# Interface mutations in an antibody Fv against an ABM domain-containing protein

The target is an ABM domain-containing protein from Gammaproteobacteria: MSKVILQGHILVPDNDLETVTKALVVHKELTLEEPGCIVFRVSQSTLQPNRFEVYEEFTSREAFEAHQQRIKASEWGEISKNVTRHYQVTDVPTS

The starting design is an antibody Fv: VH: EVQLVQSGAEVKKPGSSVKVSCKASGGNFKKYAISWVRQAPGQGLEWMGVIFPLFDKTNYAQKFQGRVTITADESTSTAYMELSSLRSEDTAVYYCARSQLLGPVFQYWGQGTLVTVSS VL: NFMLTQPHSVSESPGKTVTISCTRSSGSLLKYDVQWYQQRPGSAPTTVIYEFTKRPSGVPDRFSGSIDSSSNSASLTISGLKTEDEADYYCQSDHYFKLIYVFGGGTKLTVL

Predicted structure:
Amino acid sequence: MSKVILQGHILVPDNDLETVTKALVVHKELTLEEPGCIVFRVSQSTLQPNRFEVYEEFTSREAFEAHQQRIKASEWGEISKNVTRHYQVTDVPTS
Amino acid sequence: EVQLVQSGAEVKKPGSSVKVSCKASGGNFKKYAISWVRQAPGQGLEWMGVIFPLFDKTNYAQKFQGRVTITADESTSTAYMELSSLRSEDTAVYYCARSQLLGPVFQYWGQGTLVTVSS
Amino acid sequence: NFMLTQPHSVSESPGKTVTISCTRSSGSLLKYDVQWYQQRPGSAPTTVIYEFTKRPSGVPDRFSGSIDSSSNSASLTISGLKTEDEADYYCQSDHYFKLIYVFGGGTKLTVL
Repeated sequence: MSKVILQGHILVPDNDLETVTKALVVHKELTLEEPGCIVFRVSQSTLQPNRFEVYEEFTSREAFEAHQQRIKASEWGEISKNVTRHYQVTDVPTS
Repeated sequence: EVQLVQSGAEVKKPGSSVKVSCKASGGNFKKYAISWVRQAPGQGLEWMGVIFPLFDKTNYAQKFQGRVTITADESTSTAYMELSSLRSEDTAVYYCARSQLLGPVFQYWGQGTLVTVSS
Repeated sequence: NFMLTQPHSVSESPGKTVTISCTRSSGSLLKYDVQWYQQRPGSAPTTVIYEFTKRPSGVPDRFSGSIDSSSNSASLTISGLKTEDEADYYCQSDHYFKLIYVFGGGTKLTVL
């Protein structure tokens, strides 16, 4: 099986900062409870308040894709619709 | 530029209460969480509880449940920790510490407030 | 609640290397970050490592952090020991959604 790593950042429009920040707290909680989530880290840049660094690890491509499908149906997906995403997704062999 | 300035040392009798303040400067008070951490003489750091002003949400370590109350006043950027029913083992330095909402790093610490409980 | 276990004390000579472990009793360490704080007598703690391996600005590169996921532990390594490194060191982690934060018991580093 291959572990999936997502890393990069998001840019949040200034008008959306408070709303997206609140929604990120809930989104992190839900993602950490997903069976295939190994790591979910998000932090706000101190130098650029609208930039959030993102790092995620999932046990498999299937777990990652299930996570992506949950996002599409979620309130996070709606609240974050104006967020721009700058990610790289990599499959890493585990054995 | 970020500072957490705490109220001064206090001497208290057993059975009384103490309220320590922590004034934050530098940045939007709402965007951060404030924790309280104590350290008895010669002992380690002990987390007591946290407040998230943006969510109006608090949580306390089980050991202090029922005795500690943490509040915040956003208009003055000040957090408060009140500990009631004081005992001699509550003698400690009490710190406030700040973290981002999304991560658990205590990046900024207050100077500490010595609370002495003696009869 | 979970616990973080550290050795009570470690000692080593100037110029040598010391490693301090921090083991989490329950829940995957990888899901929650580990921070390391240095505390000198009479002072508030300061961050030396955050998010397992990252150093804040101003912390010397002889401080490093590592992870051993198989033992559910993190480590702080201080190379090129100096007498000024003599302090208490605490690891810290959390259970983010339960709003629980936990410190390890602390490790007294003596530089002989």

Binder residues carry the prefix HC (heavy chain) or LC (light chain), and unprefixed residues belong to the target. Numbering runs sequentially along each chain rather than by an antibody scheme. Nothing here has been assayed: all structures and effects on binding are a model's predictions.

The site has a helical part, from E18 to E33, and a strand part that includes I38, R41, V42, Q44 and F52. In the starting design, HC CDR-H2 lies against E18, K22 and V25, while LC CDR-L3 meets V25, K28 and E29. HC CDR-H3 reaches both helix and strands, and two acidic LC residues pair with R41. Each variant is made from, and compared with, the best design so far, called the working design.

## HC L102→M

The mutation HC L102→M lowers predicted affinity. This CDR-H3 leucine sits against L24, V25, V42 and F52, and its backbone hydrogen-bonds to K28. The methionine variant cannot be placed reliably on the target, so its contacts are unknown. A compact, branched side chain may suit this hydrophobic patch better than a longer, flexible one.

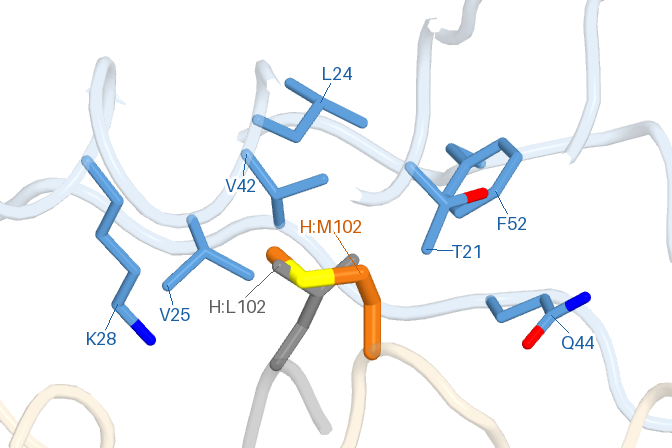
HC L102→M near L24, V25, V42 and F52, with the old side chain in gray, the new one in orange and target residues in blue. The close-ups each come from a single predicted structure, whose polar contacts are dashed; the description keeps to bonds found in a majority of the models.

## HC L54→N

HC L54→N, in CDR-H2, is inferior by the score. The leucine rests against E18 and K22, whose charged tips sit on nonpolar stems. No dependable binding geometry emerges for asparagine, but its polar amide is plausibly a poor partner for those stems.

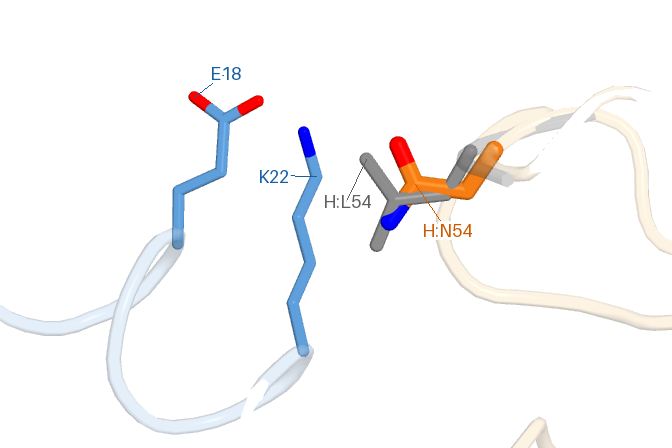
HC L54→N beside target E18 and K22.

## HC L54→D

With HC L54→D, predicted affinity is also lower. Aspartate could in principle pair with K22, but it removes the leucine's nonpolar surface and brings negative charge near E18. The modelled complex is too uncertain to show either effect, though the two mutations together suggest a preference for a hydrophobic residue.

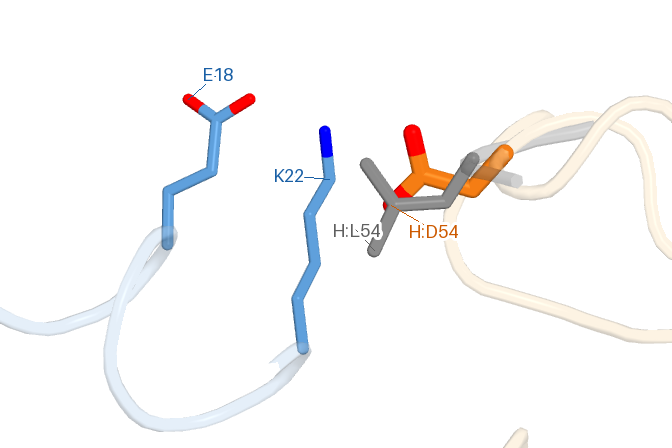
HC L54→D with E18 and K22 of the target helix.

## LC E51→D/Y96→Q

The double mutation LC E51→D/Y96→Q is inferior to the working design by the score. LC E51, in CDR-L2, forms a salt bridge with R41, and LC Y96, in CDR-L3, lies against V25 and K28. A shorter acid may struggle to reach the arginine, and glutamine lacks the ring's broad face. Without a trustworthy structure, or either change made alone, the loss cannot be apportioned.

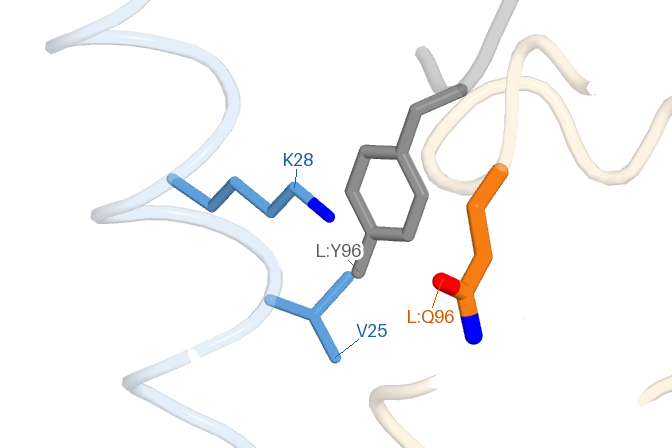
The LC Y96→Q mutation next to V25 and K28.

## HC Q100→E

HC Q100→E leaves predicted affinity about the same and is not retained. The CDR-H3 glutamine hydrogen-bonds to the backbone of Q44, whereas glutamate makes no lasting contact. Elsewhere, LC K31 gains a hydrogen bond to the E34 backbone. Either this compensates, or the bond to Q44 contributes little.

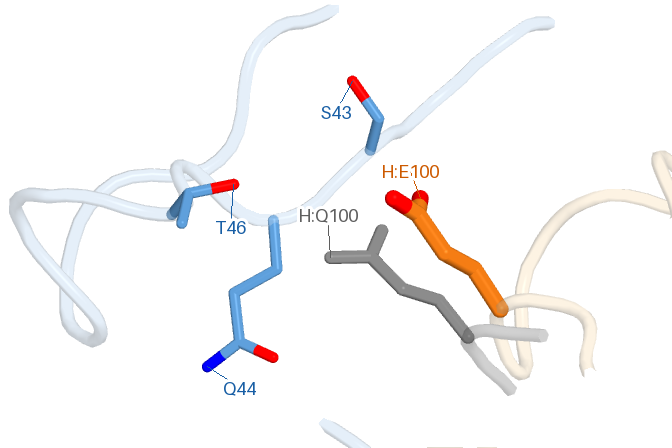
HC Q100→E alongside S43, Q44 and T46.

## LC Y96→W

By the score, LC Y96→W is on a par with the working design, which keeps its tyrosine. Tryptophan covers V25 and K28 just as tyrosine does. The position apparently has room for a larger ring, although the extra surface finds no new partner.

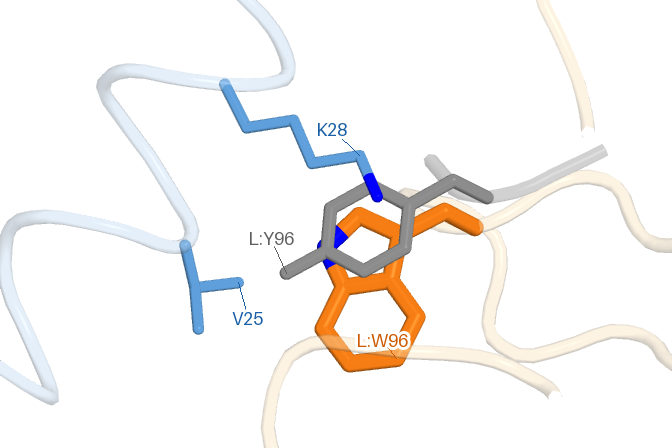
LC Y96→W beside target V25 and K28.

## HC F55→Y

Predicted affinity falls with HC F55→Y. The CDR-H2 phenylalanine lies over K22 and V25, while the tyrosine variant has no well-defined placement. Since the two differ only by a hydroxyl, the added length or polarity is presumably unwelcome on this part of the helix.

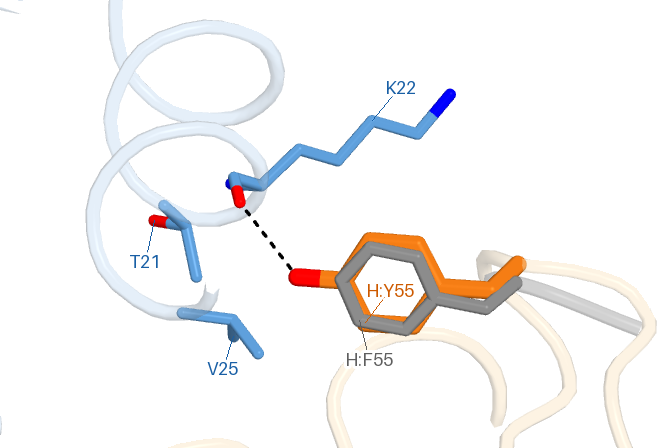
HC F55→Y near T21, K22 and V25.

## HC F55→V/LC K31→M

The variant HC F55→V/LC K31→M is inferior by the score. Valine may be too short to replace the ring against K22 and V25. In CDR-L1, LC K31 touches L32 and hydrogen-bonds to its backbone, and methionine has no side-chain donor for such a bond. Either change could be responsible, as the new contacts cannot be established.

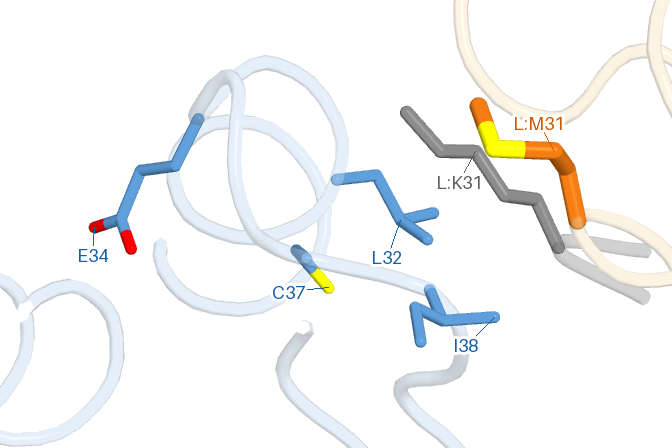
LC K31→M, with the variant overlaid on the earlier design's pose, near L32, E34, C37 and I38.

## HC L102→Y/LC K31→E

Combining HC L102→Y/LC K31→E gives lower predicted affinity. Tyrosine brings a bulky, polar-tipped ring to the leucine's patch around L24 and V42, and glutamate cannot donate the lysine's hydrogen bond to L32. Both are plausible liabilities, but the variant's binding mode is unresolved and neither is isolated.

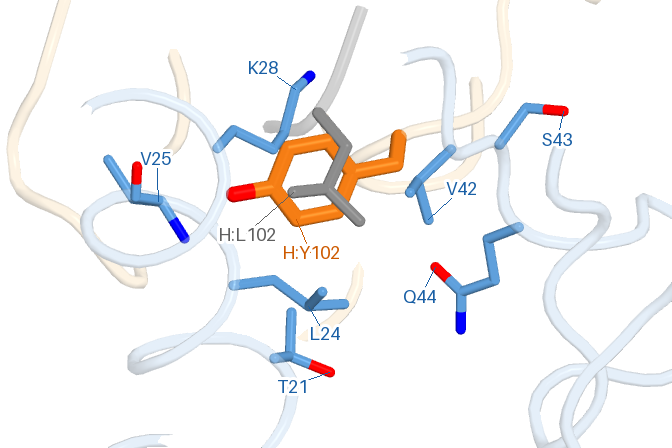
HC L102→Y among L24, V25, K28 and V42.

## LC K31→I/D33→Y

LC K31→I/D33→Y, a pair within CDR-L1, is inferior by the score. It removes both the amine that bonds to the L32 backbone and one of the carboxylates paired with R41. No reliable arrangement is predicted for the replacements, and a reasonable inference is that their bulk does not make up for these polar interactions.

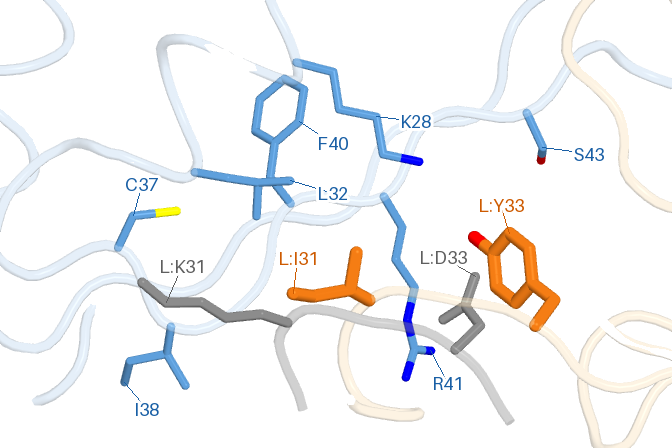
LC K31→I/D33→Y with L32, I38 and R41.

## LC F97→K

Predicted affinity is much higher with LC F97→K, and this variant becomes the working design. The CDR-L3 phenylalanine contacts only E29. Lysine lies along both E29 and E33 and forms a salt bridge with E33, so the gain probably comes from matching an acidic stretch of helix with a positive charge. Its neighbour LC Y96 also adjusts, trading packing against V25 for a hydrogen bond to that residue's backbone and gaining contact with L32.

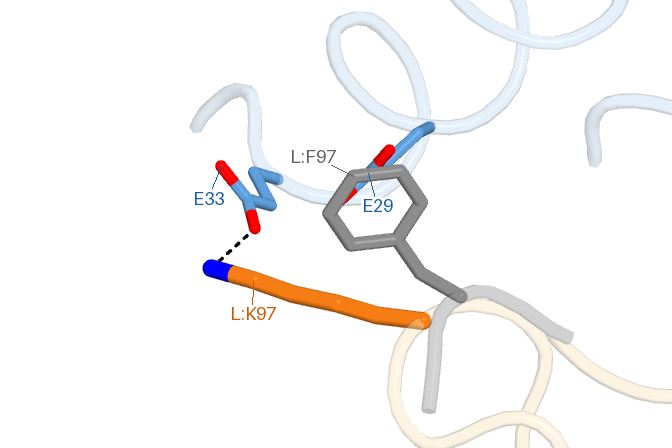
LC F97→K beside target E29 and E33.

## LC Y96→N

LC Y96→N is far inferior to the new working design by the score. Tyrosine here spans K28, E29 and L32 while bonding to the V25 backbone, but asparagine only grazes V25 and K28. Set beside the tolerance for tryptophan, this suggests that a broad aromatic surface is needed to cover the helix.

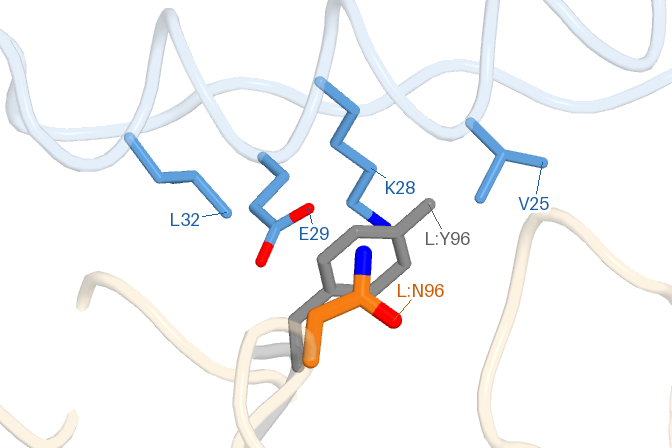
LC Y96→N with V25, K28, E29 and L32.

## HC G103→D

With HC G103→D, predicted affinity is essentially unchanged, and glycine stays. This CDR-H3 position is peripheral: glycine brushes K28, and aspartate brushes S43. LC K31 gains packing against L32, while HC Q100 loses its hydrogen bond to Q44, a further hint that this bond is dispensable.

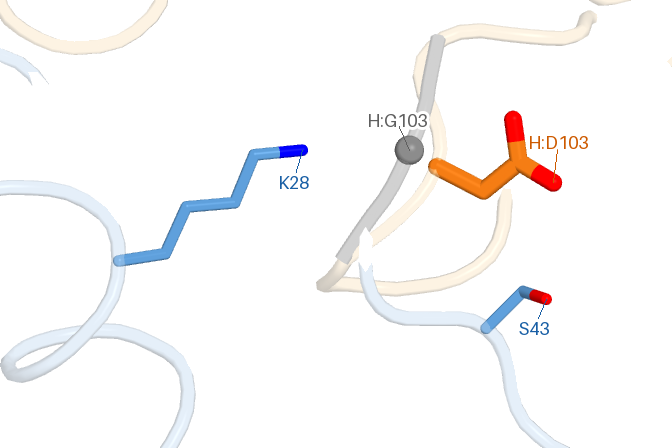
HC G103→D near K28 and S43.

## HC F55→L/LC Y96→F

The pair HC F55→L/LC Y96→F is superior by the score, and both mutations enter the working design. HC L55 keeps the contact with V25 but gives up K22. LC F96, lacking the hydroxyl, loses the hydrogen bond to V25 and packs against that residue instead, along with K28, E29 and L32. LC K31 also gains contact with L32. A better nonpolar fit around V25 may explain the improvement, although neither mutation can be credited alone.

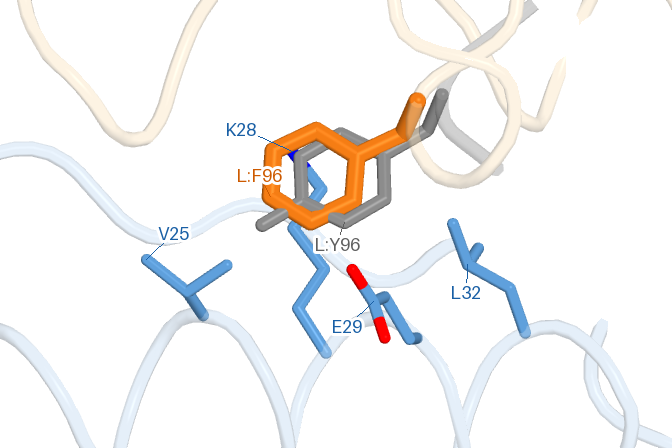
The LC Y96→F mutation beside V25, K28, E29 and L32.

## HC K31→I/LC D33→N

HC K31→I/LC D33→N has lower predicted affinity than the working design. HC K31, in CDR-H1, scarcely reaches Q44, and isoleucine makes only glancing contact with E18 and Q44. More changes around R41, where LC N33 offers a hydrogen bond in place of a salt bridge and LC E51 loses both its packing and its own bridge. New contacts from HC L54 to T21 and LC F52 to R41 do not offset the loss. Disrupted charge pairing is the likelier cause, though it is not tested separately.

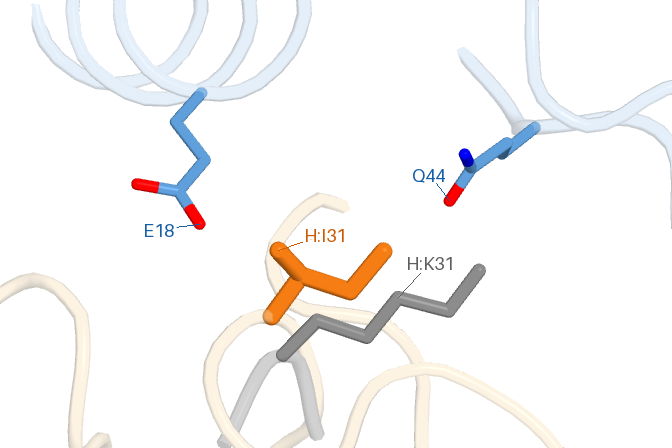
HC K31→I with target E18 and Q44.

## LC K97→Y

Predicted affinity is much lower after LC K97→Y. Tyrosine still lies against E29 and also touches E33, but it cannot form the salt bridge, and LC F96 loses contact with L32. Both aromatic residues tried here fare far worse than lysine, which points to charge mattering more than surface coverage.

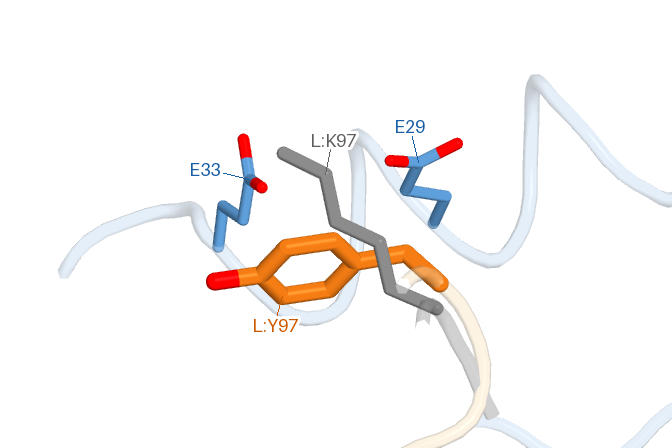
LC K97→Y next to E29 and E33.

## LC Y32→D/F96→Y

LC Y32→D/F96→Y is about equal by the score and is not adopted. LC Y32, in CDR-L1, only skims target L32, and aspartate has no persistent partner. The restored LC Y96 keeps E29 and L32 but leaves V25 and K28 for E33, to which it hydrogen-bonds. The salt bridge from LC K97 to E33 disappears, as does the backbone bond from HC L102 to K28. The new hydrogen bond may compensate, or the lysine's benefit may not depend on one particular bridge; the contacts do not settle this.

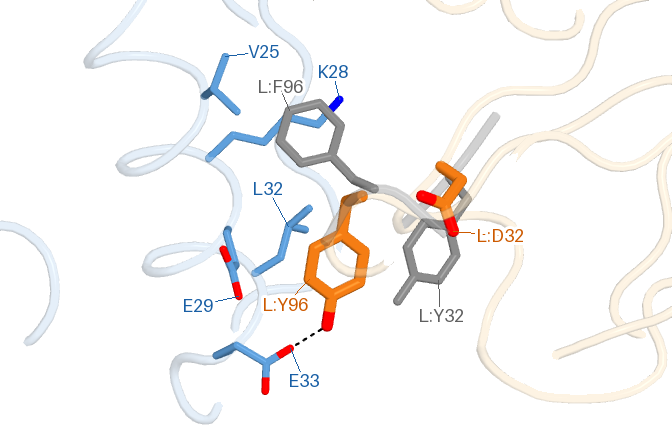
LC Y32→D/F96→Y with target V25, K28, E29, L32 and E33.

## HC Q100→T

HC Q100→T makes no appreciable difference to predicted affinity, so glutamine remains. Glutamine rests on Q44 and bonds to its backbone, whereas the shorter threonine holds no stable contact. As with glutamate, an interaction visible in the model seems to add little.

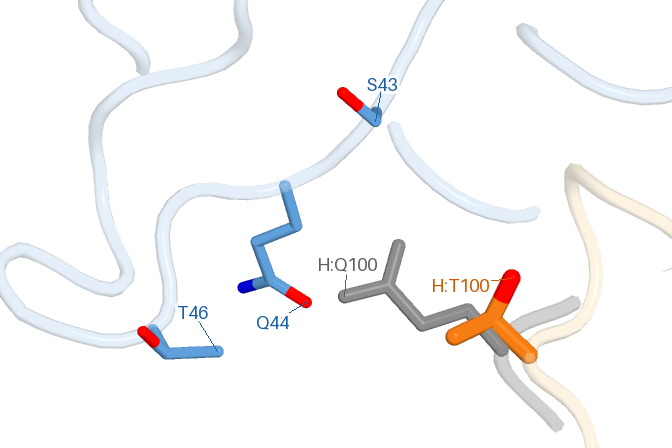
HC Q100→T near S43, Q44 and T46.

## The final design

The best design overall carries HC F55→L/LC Y96→F/LC F97→K. Its predicted affinity is much higher than that of the start, and its interface is modelled with confidence.

Its sequence is: VH: EVQLVQSGAEVKKPGSSVKVSCKASGGNFKKYAISWVRQAPGQGLEWMGVIFPLLDKTNYAQKFQGRVTITADESTSTAYMELSSLRSEDTAVYYCARSQLLGPVFQYWGQGTLVTVSS VL: NFMLTQPHSVSESPGKTVTISCTRSSGSLLKYDVQWYQQRPGSAPTTVIYEFTKRPSGVPDRFSGSIDSSSNSASLTISGLKTEDEADYYCQSDHFKKLIYVFGGGTKLTVL

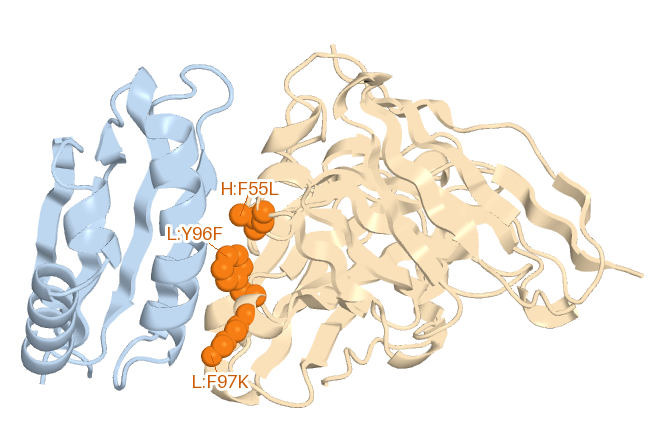
The whole final complex, with the target in pale blue, the binder in pale orange and side chains that differ from the start as orange spheres.

## What the target wants from a binder

Along the helix, the predictions favor nonpolar coverage around V25 and a positive charge near E29 and E33. Lysine at LC 97 gives the clearest single gain, far ahead of phenylalanine or tyrosine. LC 96 instead suits an aromatic ring, with phenylalanine, tyrosine and tryptophan all accommodated and the small, polar asparagine strongly disfavored.

On the heavy chain, the predictions favor leucine at HC 102, against L24, V25, V42 and F52, and at HC 54, against E18 and K22. Methionine at the former and asparagine or aspartate at the latter are best avoided. HC 55 accepts phenylalanine or leucine, the latter tested only alongside LC F96, while tyrosine is disfavored.

Toward the strands, the favored designs keep LC D33 and LC E51 paired with R41, and LC K31 bonded to the L32 backbone, although the evidence for all three comes from double mutations. HC 100 and HC 103 tolerate the substitutions tried without any predicted benefit.